# Interface substitutions in a minibinder against 7-methyl-GTP pyrophosphatase

The target is 7-methyl-GTP pyrophosphatase from Shewanella sp., and the sequence used may represent one domain of the protein. The site consists largely of loops, with adjoining helices, and mixes charged, hydroxyl-bearing and aromatic side chains.

Target sequence: MTPQLILASTSVFRQALLQKLGLAFGSCNPDIDESPMTNESAQDLVLRLAKAKAKAGATHFPHGLIIGSDQVAVIDGKIIGKPLNRENAIKQLSQASGKVITFYTGLALYDAKTGEVTAQVEPFTVHFRQLTAAQIVAYVDKEQPFYCAGSFKSEGLGIALFTRLEGRDPNTLIGLPLILLTEMLLNHGIDVLAD

Starting binder, 94 residues: SLSEEEVERAVEKLGEELEKLAAVREYLSPEAFLEGVEKVIRAMFEEYGRTIDKEFHGKILEKMHEIFQEHGMKKSTADDVLEYANEIIRELLR

All structures and binding effects described here are computed, so experiments might show something different.

In the starting complex, binder helix 4 runs past target E34, T10, S11, K82, Y147 and K153. Helix 3 faces target N85, Q144 and F146, and the loop between these helices meets target D31. Each mutant carries one or more binder substitutions and is compared with the incumbent, the best design so far, from which it is made. Substitutions are carried forward only where stated.

## Helix 3, helix 4 and the connecting loop

H57F+K74N+L93T is predicted to be deleterious. In helix 3, F57 still lies against target F146 but cannot form the histidine's hydrogen bond to target Q144. In the loop, N74 replaces a salt bridge to target D31 with a hydrogen bond. These losses may outweigh a new hydrogen bond from binder T93 to target Q144.

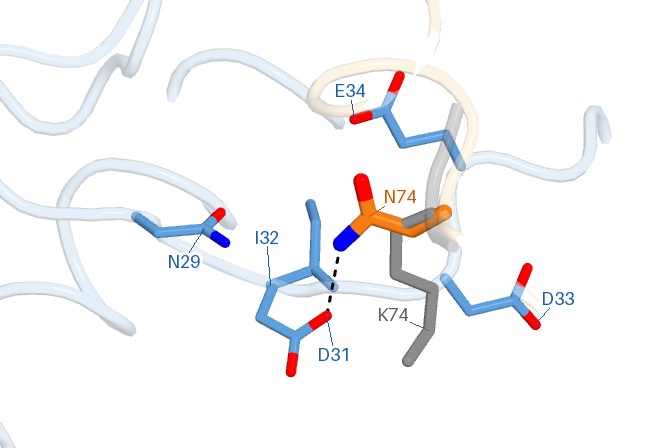
K74N near target D31 and I32, with the old side chain in gray, the new one in orange and target residues in blue. Dashes in these pictures mark polar contacts in a single prediction; only those that persist from model to model count as bonds in the text.

D80N is predicted to destabilize the complex severely. Binder D80, in helix 4, hydrogen-bonds to the backbone of target T10 and S11 and to the T10 side chain, whereas the mutant has no reliable placement. Asparagine is almost the same size, which suggests that this target loop needs a carboxylate to accept its hydrogen bonds.

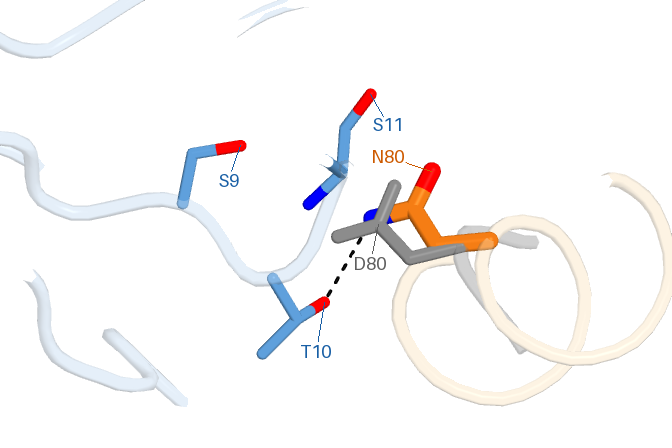
D80N beside target S9, T10 and S11.

The predicted effect of K54Y, in helix 3, is neutral. Tyrosine keeps the lysine's contact with target D141, adds a hydrogen bond to its backbone and reaches target Q144. These gains may be offset elsewhere, as binder H57 loses its hydrogen bond and binder K74 its salt bridge.

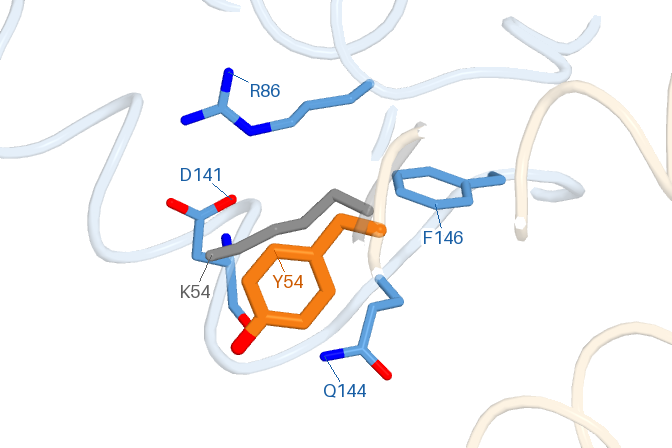
K54Y with target R86, D141, Q144 and F146.

E83L+Y84R+N86I is predicted to be strongly deleterious. The original helix 4 residues rest against target F13, V12 and Y147, respectively. The mutant cannot be positioned with confidence, so no particular contact or substitution can be blamed.

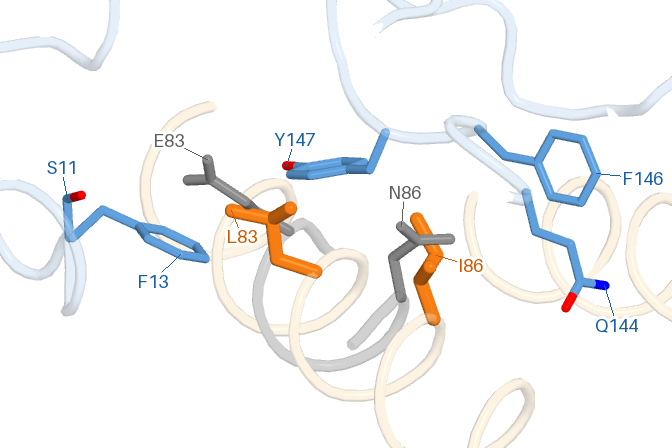
N86I and E83L near target F13, F146 and Y147.

D79Y is expected to leave stability about unchanged. Binder D79, in helix 4, forms a salt bridge with target K82 and a hydrogen bond with target Y147. Tyrosine instead lies against both and reaches target L84, while binder H57 and L61 lose contact with target F146. The new packing may roughly compensate for what is lost.

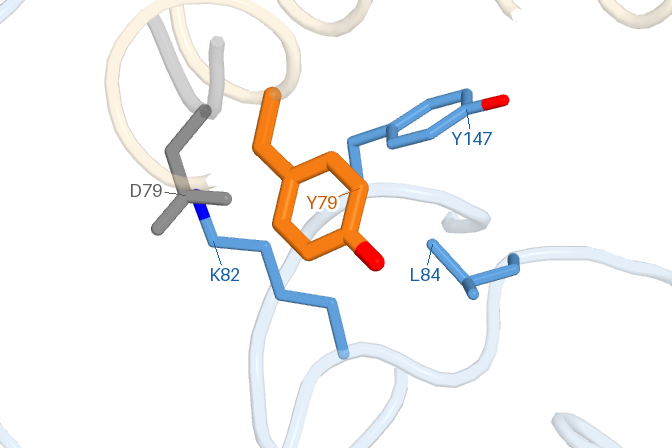
D79Y among target K82, L84 and Y147.

For K75H, a large destabilization is predicted. Binder K75, at the start of helix 4, touches target E34 but also lies near the like charge of target K82. Although histidine should ease that repulsion, no dependable binding mode emerges, and the contacts do not explain why.

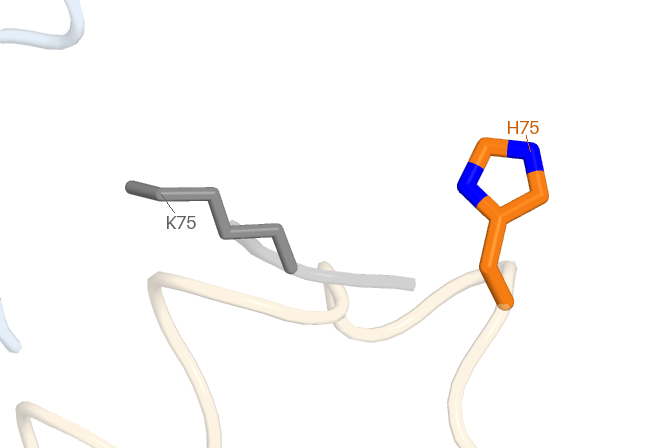
K75H, with the old binder superimposed on the new pose.

K75Y+S76E+E87D, all in helix 4, is predicted to be deleterious. Y75 preserves contact with target E34, and D87 preserves the salt bridge to target K153. E76 gains hydrogen bonds to target S9 and T10 and a salt bridge to target K53. However, it replaces the serine's side-chain hydrogen bond to target E34 with a close approach of negative charges, a plausible cost.

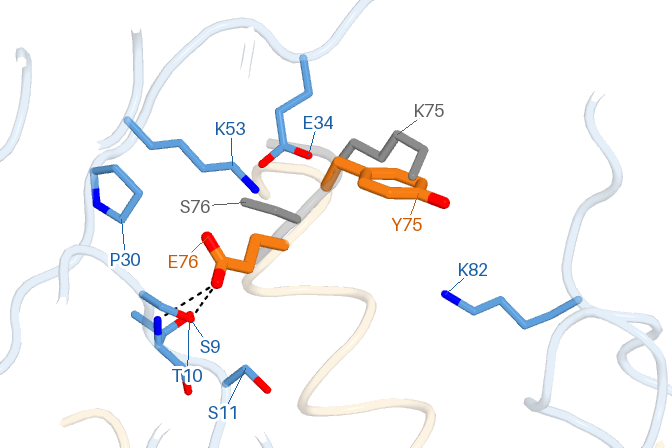
S76E and K75Y near target S9, T10, E34 and K53.

K54H+H57M is predicted to destabilize the complex greatly. In the incumbent, these helix 3 positions meet target D141, Q144 and F146, but the mutant's placement is uncertain. Loss of the ring and hydrogen bond of binder H57 may contribute, although neither substitution is isolated.

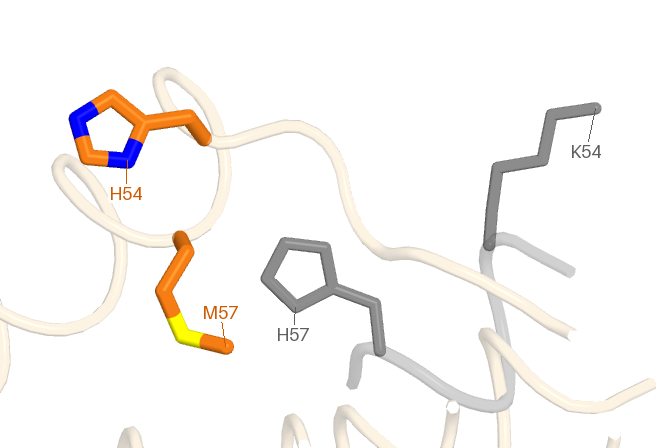
K54H and H57M, with the old binder overlaid on the new pose.

On its own, K74H is predicted to be deleterious. Histidine hydrogen-bonds to the backbone of target D31 and I32 but gives up the salt bridge to D31, and binder H57 and L61 lose their hold on target F146. As with the earlier asparagine, hydrogen bonds appear to be a poor exchange for a positive charge beside this acidic loop.

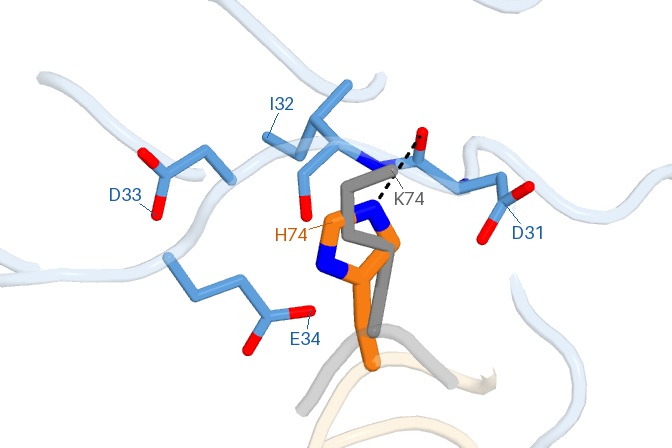
K74H alongside target D31, I32, D33 and E34.

A strongly deleterious effect is predicted for K74I+D79W+D80Q. It removes the charges that pair with target D31 and K82, along with the carboxylate held by target T10 and S11, and yields no well-defined complex. Given the D80N result, the substitution at position 80 could be sufficient.

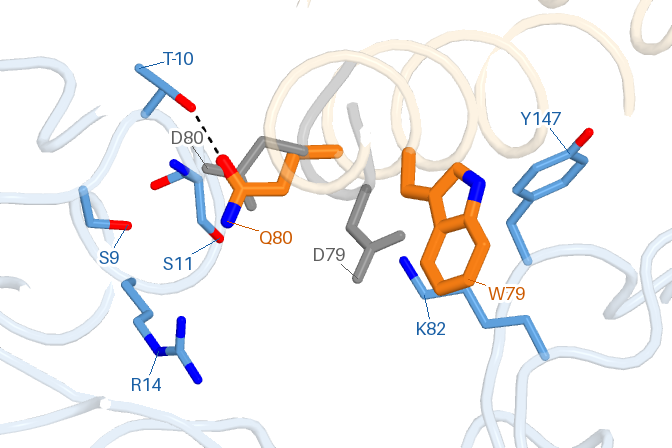
D80Q and D79W near target T10, S11, K82 and Y147.

## The supporting helices and the surface around target R86 and Q144

G36F is predicted to be beneficial, and this mutant becomes the incumbent. Neither glycine nor phenylalanine at this helix 2 position makes lasting contact with the target, although binder E83 gains contact with target Y147. Replacing a flexible glycine may steady the helix or improve packing within the binder, an indirect effect that the contacts cannot establish.

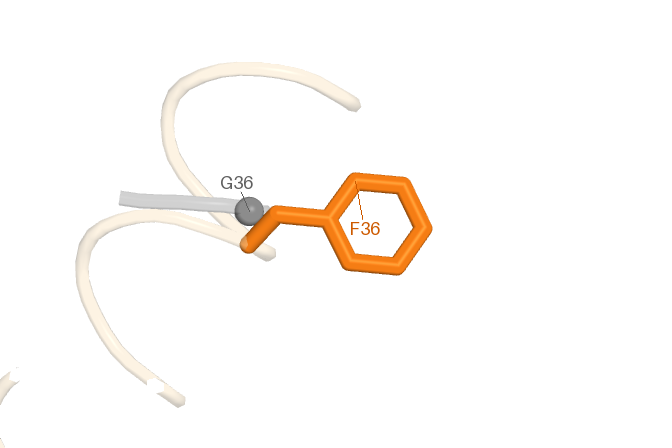
G36F in the binder.

E55D+R90S is predicted to destabilize the complex severely. In helix 3, the shorter D55 loses the salt bridge to target R86 and only grazes it. In helix 4, R90 forms a salt bridge and a backbone hydrogen bond with target E143, and serine gives up both, bonding instead to the backbone of target Q144. Each substitution sacrifices reach and an ion pair.

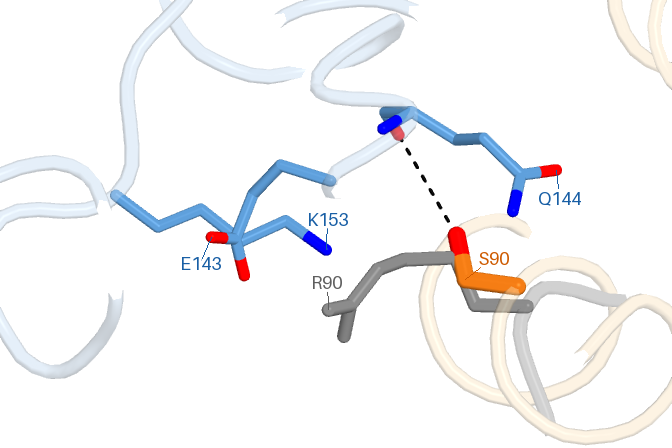
R90S with target E143, Q144 and K153.

K54A+E55D+I88V is predicted to stabilize the complex, and all three substitutions join G36F in the incumbent. The small, nonpolar A54 sits against target Q144 and F146, where lysine meets target D141 and Q144. Binder D55 again loses its salt bridge, and position 88 makes no persistent target contact before or after. Credit cannot be assigned, but the tolerance of E55D here points to R90S as the likelier liability in the preceding mutant.

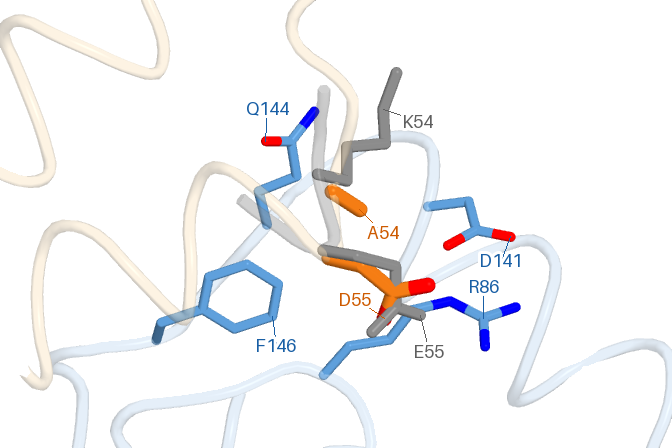
K54A and E55D near target R86, D141, Q144 and F146.

## The face of helices 3 and 4 and the scaffold behind it

H65W+L82I+E83Y is predicted to be deleterious. In helix 3, W65 loses the histidine's contact with target L84 and scarcely reaches target Y147, against which binder I82 still rests. Y83 also meets Y147, abandoning the glutamate's hydrogen bond to target S11 and contact with target F13. The larger aromatic residues seem not to replace the interactions they remove.

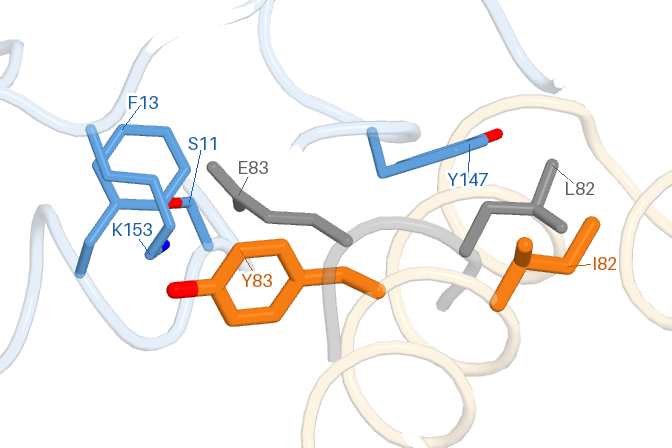
E83Y and L82I near target S11, F13 and Y147.

H57F+K74N+D80H carries a large predicted destabilization. F57 and N74 again forfeit the hydrogen bond to target Q144 and the salt bridge to target D31. H80 keeps a hydrogen bond to the target T10 backbone but loses those to its side chain and to target S11. The penalty exceeds that of H57F+K74N+L93T, which implicates D80H, although the backgrounds differ.

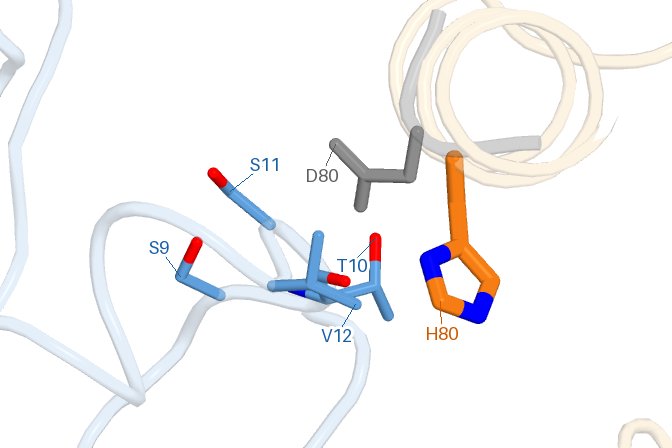
D80H beside target S9, T10, S11 and V12.

A54R+H57A+K74H is predicted to be strongly deleterious. It puts a long cation beside target Q144 and F146, removes the histidine that engages both, and repeats the K74H substitution already disfavored alone. The resulting arrangement is too uncertain for new contacts to be read.

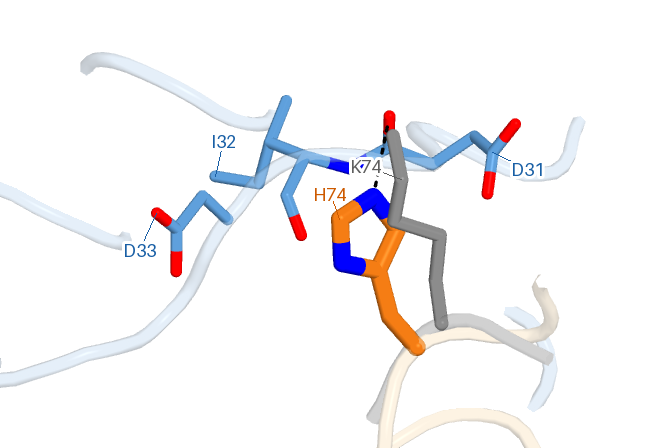
K74H near target D31, I32 and D33.

For D79F+E83I, the prediction is severe destabilization. Nonpolar side chains cannot reproduce the original polar interactions with target K82, Y147 and S11, and the binder finds no clear position. Because D79Y is neutral in an earlier background, E83I or the combined loss of both acids may be responsible.

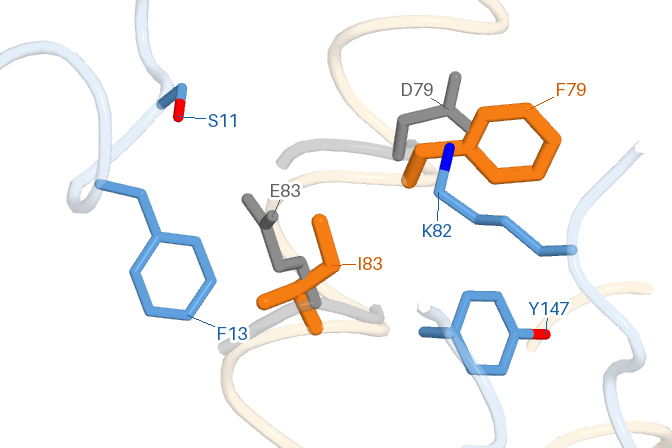
E83I and D79F with target S11, F13, K82 and Y147.

E62K+Y84F is predicted to be highly deleterious. Binder E62, in helix 3, touches target L84 and hydrogen-bonds to target N85, while binder Y84 rests on target V12. The mutant gives no trustworthy bound geometry. Charge reversal is the more drastic change, but a role for the lost tyrosine hydroxyl is not excluded.

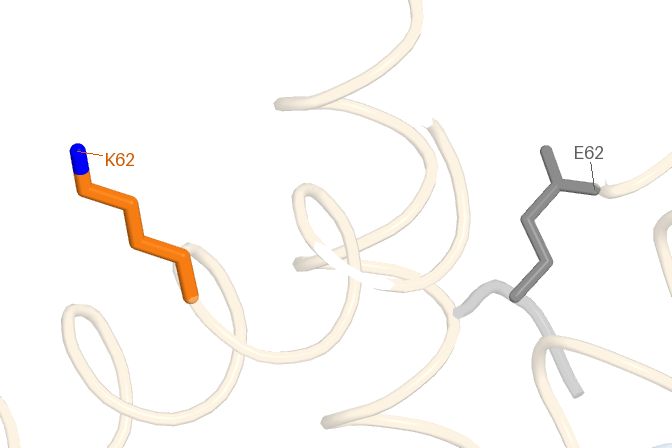
E62K, with the old binder superimposed on the new pose.

Y27K+F68L is predicted to be beneficial and is carried forward. These positions, in helices 1 and 3, have no sustained target contact in either design. Elsewhere, binder A54 gains contact with target R86, and binder S76 gains a hydrogen bond to target K53. A small adjustment of the fold could account for this, but neither substitution is tested alone.

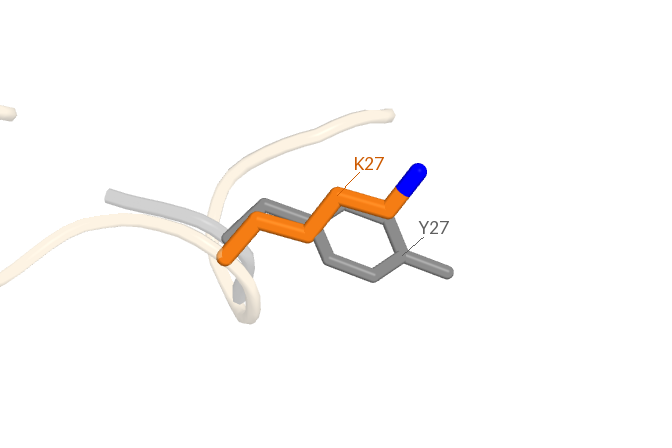
Y27K in the binder.

## The whole interface

The best design overall is Y27K+G36F+K54A+E55D+F68L+I88V. Its interface is modelled with confidence, and the substitutions together are predicted to be strongly beneficial relative to the starting binder.

Final binder: SLSEEEVERAVEKLGEELEKLAAVREKLSPEAFLEFVEKVIRAMFEEYGRTIDADFHGKILEKMHEILQEHGMKKSTADDVLEYANEVIRELLR

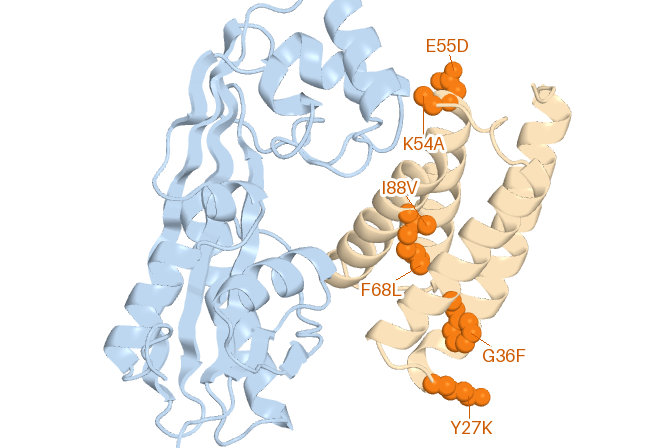
The whole final complex, with the target in pale blue, the binder in pale orange and side chains that differ from the start as orange spheres.

The predictions favor a binder that preserves the polar interactions along helix 4 and the preceding loop. The clearest preference is for aspartate at binder position 80, accepting hydrogen bonds from target T10 and S11. Single substitutions also support lysine at 74, paired with target D31, and lysine over histidine at 75.

Evidence from combined substitutions is less direct. It favors a small hydrogen-bond donor at binder position 76 beside target E34, arginine at 90 reaching target E143, and histidine at 57 against target Q144 and F146. It also supports glutamate at 62, near target N85, and at 83, near target F13. Position 79 accepts either aspartate or tyrosine against target K82 and Y147, and alanine is well accommodated at 54.

The predictions argue against replacing binder D80, exchanging the K74 salt bridge for hydrogen bonds, placing an acid next to target E34, or making several polar positions of helix 4 hydrophobic at once. Every mutant with a predicted benefit includes a substitution outside the contact surface, so the favored approach is to keep the polar contacts of helix 4 and refine the helices that support them.